Interviewer: The surface this nanobody covers is mostly helical, with acidic side chains, hydrophobic patches and a short loop. It belongs to a bacterial DUF2267 domain-containing protein.

The target sequence is: MIYGTRADSSIEDRIAAESVRERVFLAVQELCVGRGDVRSRLIPAINTLLPLSASEFPEVLQSDFEWVMSESMKYKSDIPMHRSDLEATMKRIYNSTGEKIAQRIFDMYKAIQDIRGFPLLGNRKPSE

The starting nanobody is: EVQLLESGGGLVQPGGSLRLSCAASGFPVFLWAMSWVRQAPGKGPEWVSGIRGIDGYTYYADSVQGRFTISRDNSKNTLYLQMNSLRAEDTAVYYCARIGGFSRRAIRNLDRIDSRGQGTLVTVSS

How do they meet?

Designer: The binder's CDR1 lies against target Ala54, Glu66 and Met69, CDR2 against Leu50 and His82, and CDR3 against Glu12, Asp13, Ser55 and Glu56. Numbering is sequential along each chain, with no antibody scheme. Every structure here, and every gain, loss or lack of change, is a computed estimate rather than a measurement.

Interviewer: In CDR1, Trp32 rests against target Ala54, Ser55, Gln62 and Glu66, hydrogen bonding to Glu66. What does Trp32Tyr do?

Designer: The modelled interface deteriorates, and no reliable pose emerges. The smaller ring may fill this site less well in the starting sequence, which remains the parent.

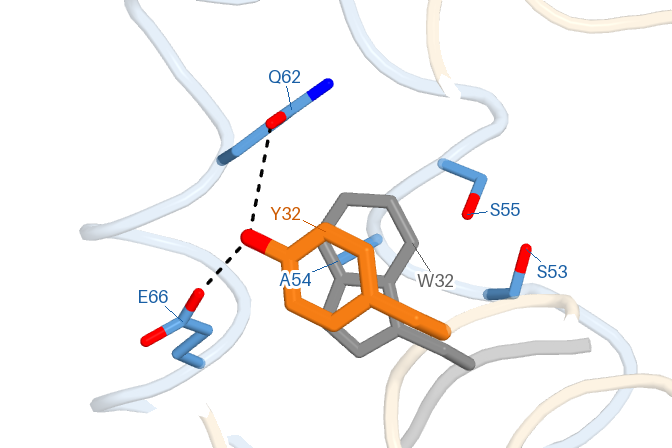
Trp32Tyr near target Ala54, Gln62 and Glu66, with the old side chain gray, the new one orange and target residues blue. The close-ups each come from a single predicted structure, whose polar contacts are dashed; the text goes by what most predictions agree on, which may be fewer bonds.

Interviewer: And Trp32Tyr/Ile54Arg/Ile107Ala? Besides that tryptophan, it replaces CDR2's Ile54, which touches target Leu50 and His82, and CDR3's Ile107, which has no consistent contact.

Designer: The deterioration is large, and the binder's placement is uncertain. Arginine may be a poor neighbor for target Leu50, but its effect isn't isolated.

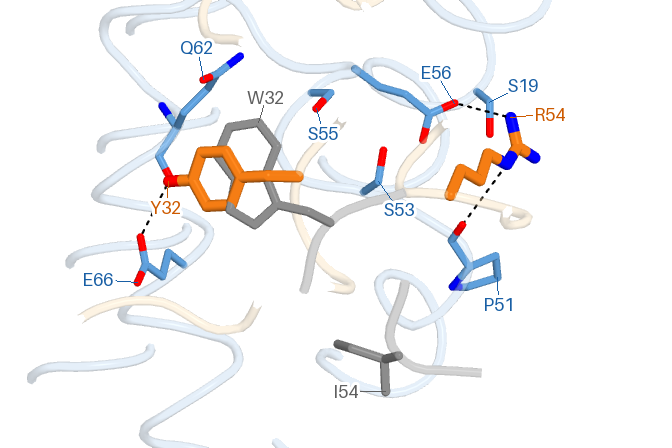
Trp32Tyr and Ile54Arg, with target Pro51, Ser55, Glu56 and Glu66.

Interviewer: Binder Leu31 lies against target Glu66 and Met69 and bonds backbone to backbone with Ala54. How does Leu31Arg fare?

Designer: The modelled interface deteriorates sharply, leaving no dependable pose. Despite the nearby glutamate, this spot probably needs a hydrophobic side chain against the methionine.

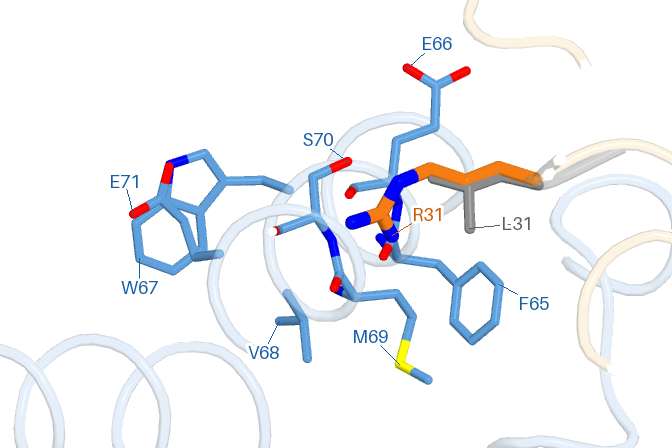
Leu31Arg laid onto the parent's pose, beside target Phe65, Glu66 and Met69.

Interviewer: Asp55, in CDR2, only grazes target Leu50 and Pro51. What about Asp55Tyr?

Designer: It improves the modelled interface greatly, and this design becomes the parent sequence. The ring settles onto both residues. Binder Arg52 gains a hydrogen bond to target Pro51's backbone and a salt bridge with Glu56. Binder Ser103 meets target Asp13, while binder Trp32 loses its packing against Glu66. In this setting, the benefit may come from both the covered hydrophobic patch and the newly engaged arginine.

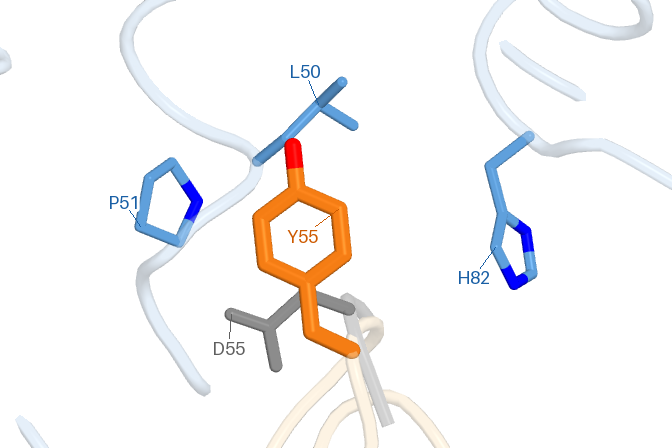
Asp55Tyr with target Leu50, Pro51 and His82.

Interviewer: Arg52Phe/Gly101Val/Arg105Asp replaces that arginine and two CDR3 residues: Gly101, which brushes target Ser55 and Glu56, and Arg105, which leans on Glu12. What follows?

Designer: A steep deterioration, with no trustworthy pose. Phenylalanine cannot keep the salt bridge, valine may crowd the loop, and aspartate may repel target Glu12. Any of these could contribute.

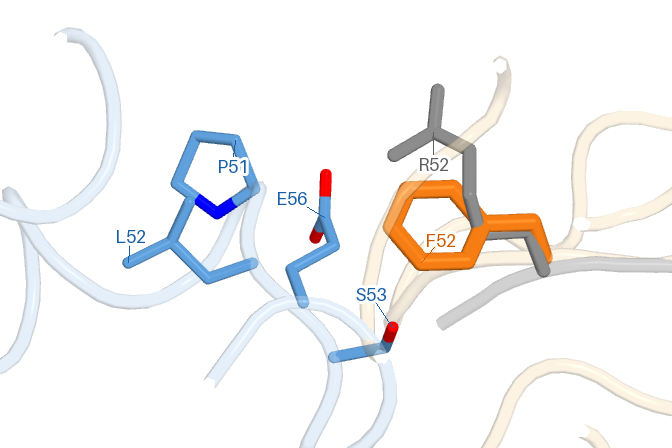
Arg52Phe laid onto the parent's pose, near target Pro51, Ser53 and Glu56.

Interviewer: Trp32Tyr/Arg52His/Phe102Gly revisits the tryptophan by target Glu66 and the arginine by Glu56. Binder Phe102 contacts target Ala17, Glu56, Phe57, Pro58 and Leu121, and bonds backbone to backbone with Ser55. What happens?

Designer: The modelled interface improves, and all three substitutions join Tyr55 in the parent sequence. Tyr32 sits against target Ala54, Ser55 and Glu66, keeping the Glu66 hydrogen bond. His52 hydrogen bonds to target Ser53 and Glu56, and Gly102 retains the backbone bond. Binder Ser103 and Arg104 lose their packing against target Asp13 and Glu56, respectively. Since Trp32Tyr alone is unfavorable in the starting sequence, context may matter, and no single substitution can take the credit.

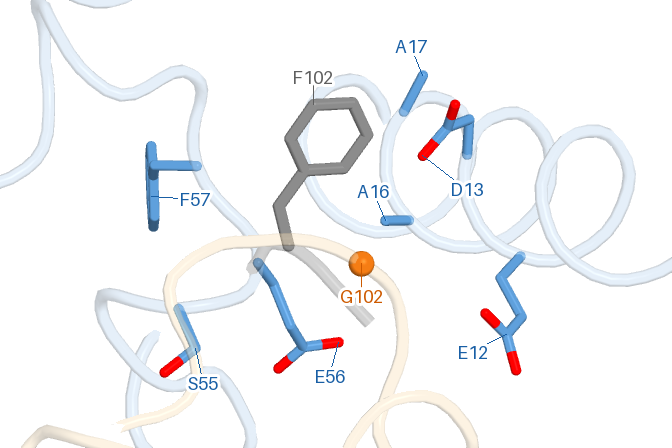
Phe102Gly among target Ala16, Ala17, Ser55, Glu56 and Phe57.

Interviewer: In CDR3, Ile99 hydrogen bonds through its backbone to target Ser55. What comes of Ile99Thr?

Designer: The modelled interface deteriorates. The bond survives, so the contacts don't explain the loss. Isoleucine's hydrophobic bulk may support the loop.

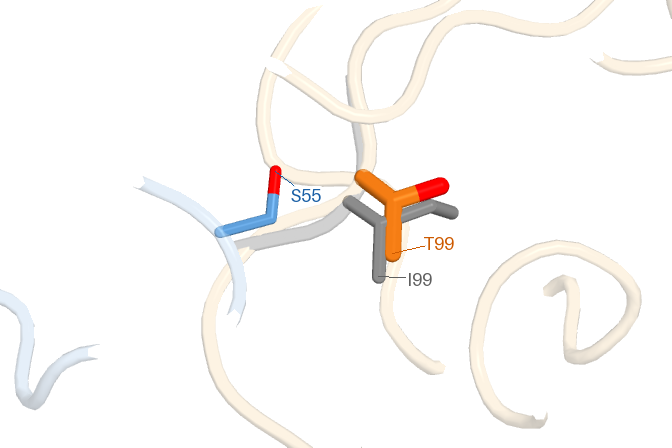
Ile99Thr beside target Ser55.

Interviewer: Take Ile99His/Ser103Arg/Asn109Tyr. Along with that isoleucine, it changes Ser103, which touches target Ile15, and Asn109, which skims Glu12.

Designer: Here the modelled interface deteriorates severely. His99 keeps the backbone bond, Arg103 hydrogen bonds to target Ser9 and forms a salt bridge with Asp13, and Tyr109 just reaches target Gly4. Binder Arg104 also regains packing against Glu56. The new contacts may come at a cost to CDR3's shape.

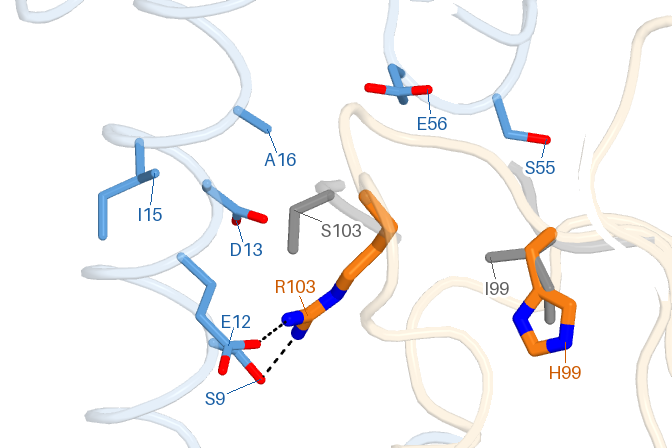
Ser103Arg and Ile99His, with target Ser9, Asp13, Ile15 and Ser55.

Interviewer: Binder Tyr55 covers target Leu50 and Pro51. How does Tyr55Arg compare?

Designer: With arginine, the modelled interface deteriorates. It makes only glancing contact with those residues, and a long, positive side chain may be ill suited to their neighborhood.

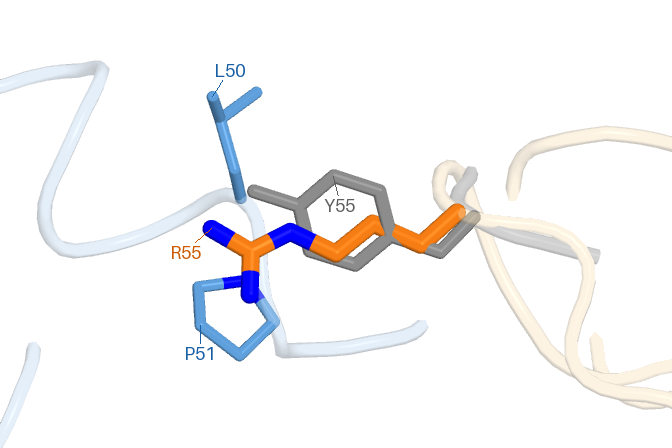
Tyr55Arg beside target Leu50 and Pro51.

Interviewer: What does Ile99Pro do, where the binder's backbone bonds to target Ser55?

Designer: It makes the modelled interface deteriorate. Proline scarcely meets Ser55, although binder Ser103 gains a hydrogen bond to target Glu12 and binder Ala106 settles against that glutamate. Proline lacks an amide hydrogen and restricts the backbone, which could explain the missing Ser55 bond.

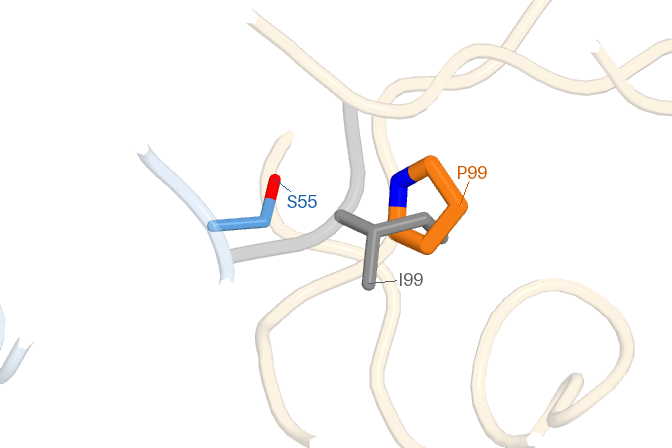
Ile99Pro beside target Ser55.

Interviewer: And Tyr55Asp, exchanging the ring on target Leu50 and Pro51 for the original aspartate?

Designer: The modelled interface improves, so Asp55 returns to the parent sequence. It hardly touches that patch, but packing appears between binder Tyr32 and target Gln62, binder His52 and target Leu52, and binder Ile99 and target Ser55. The preference at this position has reversed. Perhaps, with Trp32Tyr/Arg52His/Phe102Gly in place, the binder seats better without the ring.

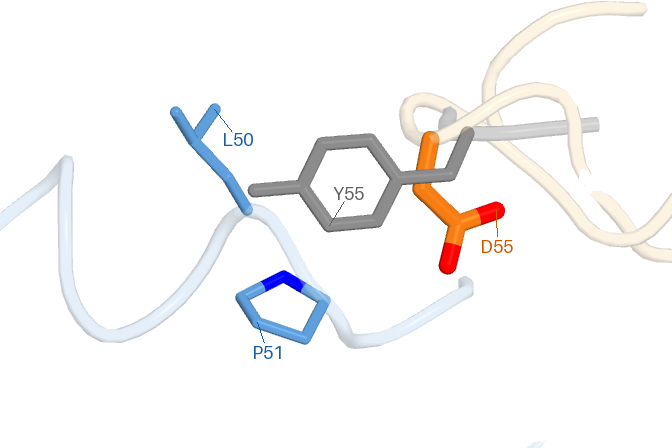
Tyr55Asp beside target Leu50 and Pro51.

Interviewer: Binder Gly102 lightly contacts target Glu12, Asp13, Ala16, Ser55 and Glu56. What is the effect of Gly102Glu?

Designer: The modelled interface deteriorates heavily, and the binder cannot be placed with confidence. Losing glycine's flexibility may hurt, as may adding negative charge among acidic residues.

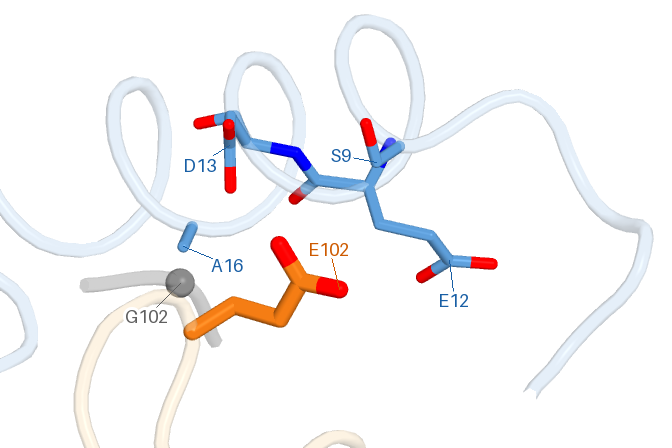
Gly102Glu with target Ser9, Glu12, Asp13 and Ala16.

Interviewer: Consider Ile54Trp/Ile99His/Asp111Gly. Ile54 now nestles against target Leu50, Met69 and His82, Ile99 touches and bonds to target Ser55, and Asp111 has no lasting target contact.

Designer: That brings a large deterioration. Trp54 bonds backbone to backbone with target Leu50 and lies against it and Met73. His99 keeps only its backbone bond, and Gly111 stays out of contact. Despite some new packing elsewhere, binder Phe30, Tyr32 and His52 lose theirs against target His82, Gln62 and Leu52, respectively. The bulky indole may shift the binder, though the other substitutions could matter too.

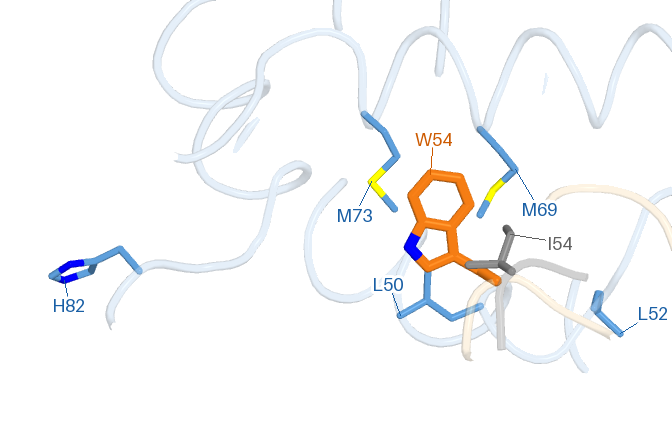
Ile54Trp among target Leu50, Met69, Met73 and His82.

Interviewer: Binder Arg104 now hydrogen bonds to the backbone of target Pro51. Where does Arg104Ile lead?

Designer: The modelled interface deteriorates markedly. Isoleucine cannot make that side-chain bond and merely brushes target Glu56, while binder His52 loses its hold on target Leu52 and Ser53. The arginine probably helps secure the binder along this loop.

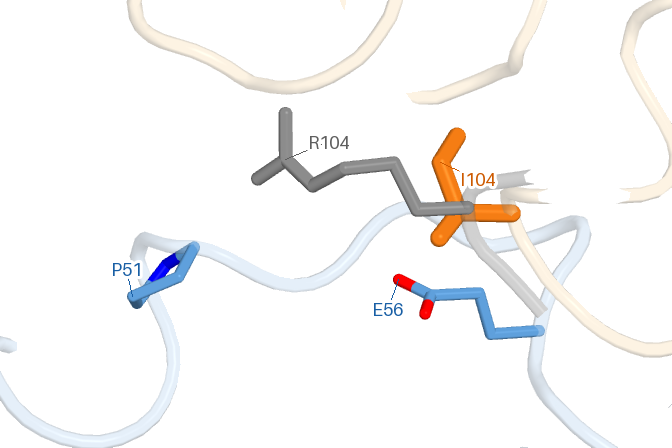
Arg104Ile with target Pro51 and Glu56.

Interviewer: Binder Ala106 just reaches target Glu12. What about Ala106Lys?

Designer: The result is a sharp deterioration. Lysine lies against Glu12 and forms a salt bridge, and binder Tyr32 gains contact with target Ser55. However, binder His52 and Ile99 lose packing against target Leu52 and Ser55, and binder Gly100 loses its backbone bond to Gln62. The new charge pair may pull CDR3 out of a better arrangement.

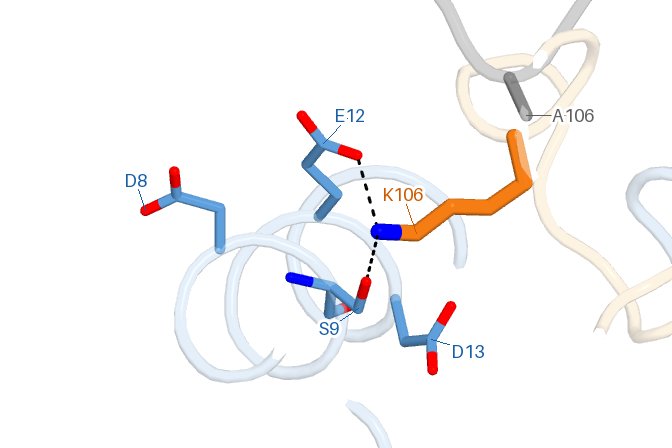
Ala106Lys near target Asp8, Ser9, Glu12 and Asp13.

Interviewer: Binder Ser103 bonds to target Glu12 through both backbone and side chain, and touches Ile15 and Ala16. How does Ser103Trp do?

Designer: The modelled interface deteriorates. Tryptophan rests on all three residues but loses the hydrogen bonds. Binder Arg104's bond to target Pro51 also goes, as does some packing by binder His52 and Ile99. A small polar residue seems to fit better.

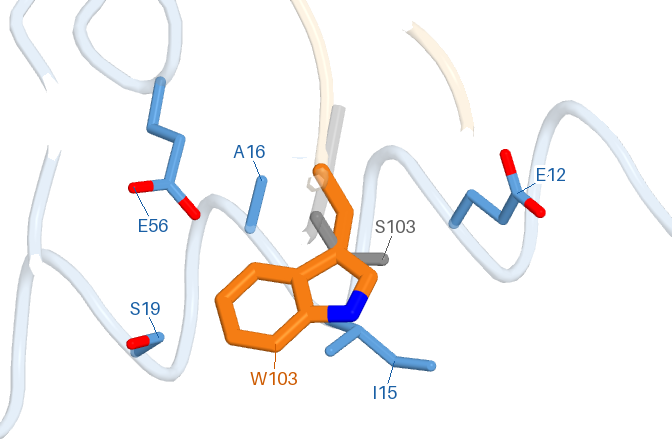
Ser103Trp with target Glu12, Ile15 and Ala16.

Interviewer: What of Gly102Ser, at the glycine skimming target Ser55 and the nearby acidic residues?

Designer: The modelled interface deteriorates greatly. Serine bonds backbone to backbone with Ser55, and binder Asn74 bonds to target His82, but binder Tyr32, His52 and Ile99 lose packing against target Gln62, Leu52 and Ser55. This parent may rely on a loop conformation that glycine adopts most easily.

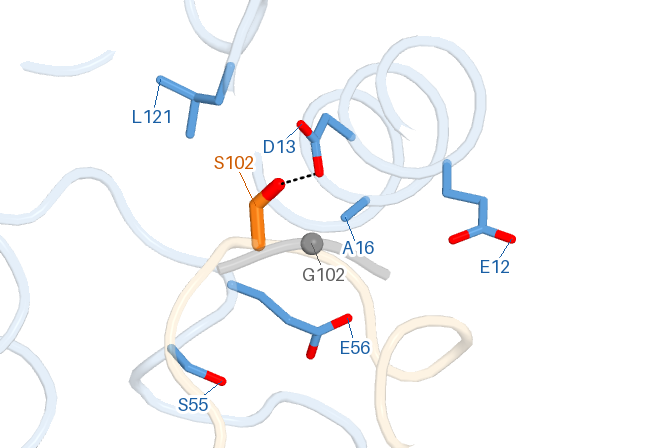
Gly102Ser among target Glu12, Asp13, Ser55 and Glu56.

Interviewer: Tyr32His/Arg98Leu/Gly102Pro changes that glycine too. Tyr32 contacts target Ala54, Gln62 and Glu66, bonding to Glu66, while Arg98 grazes Gln62. What is predicted?

Designer: A severe deterioration, without a credible pose. Histidine may fall short of target Glu66 and proline may distort CDR3, but the three effects cannot be separated.

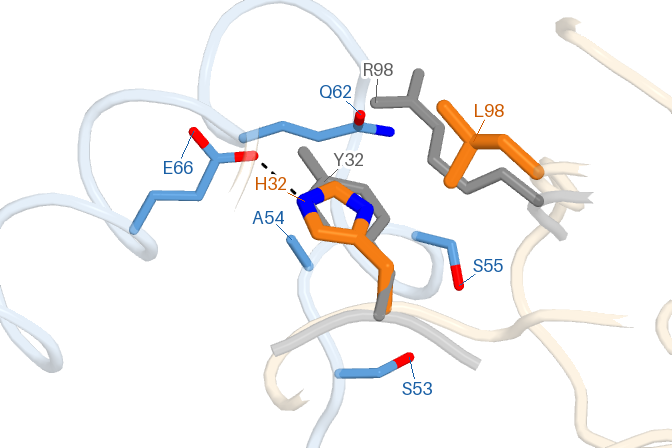
Tyr32His and Arg98Leu, with target Ala54, Gln62 and Glu66.

Interviewer: Which design is best overall?

Designer: The one carrying Trp32Tyr/Arg52His/Phe102Gly, with Asp55 restored. Its modelled interface is confidently predicted and improves greatly on the start.

Its sequence is: EVQLLESGGGLVQPGGSLRLSCAASGFPVFLYAMSWVRQAPGKGPEWVSGIHGIDGYTYYADSVQGRFTISRDNSKNTLYLQMNSLRAEDTAVYYCARIGGGSRRAIRNLDRIDSRGQGTLVTVSS

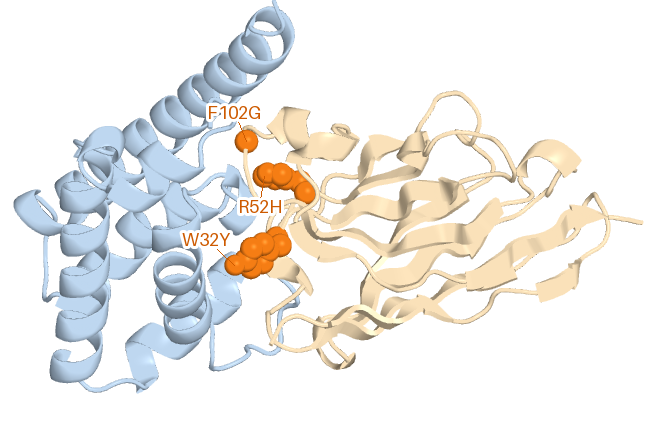
The whole final complex, with the target pale blue, the binder pale orange and side chains that differ from the start as orange spheres.

Interviewer: So what does this target want from a binder?

Designer: The predictions favor hydrophobic side chains at binder Phe30, Leu31 and Ile54, covering target Leu50, Met69, Met73 and His82. They favor well-placed hydrogen bonding groups: Tyr32 for target Glu66, His52 for target Ser53 and Glu56, a small Ser103 for target Glu12, and Arg104 for target Pro51's backbone. Binder Ala33, Ile99 and Gly101 hold target Ser55 through their backbones, and binder Arg112 pairs with target Asp13. In this setting, binder position 99 prefers isoleucine and 102 glycine, while the choice at 55 depends on the surrounding sequence.

They disfavor arginine at binder positions 31 and 55, bulk at 103, and isoleucine in place of Arg104. Although the surface is acidic, an added salt bridge is no assurance of better predicted binding, especially when packing around target Leu52 and Ser55 is lost.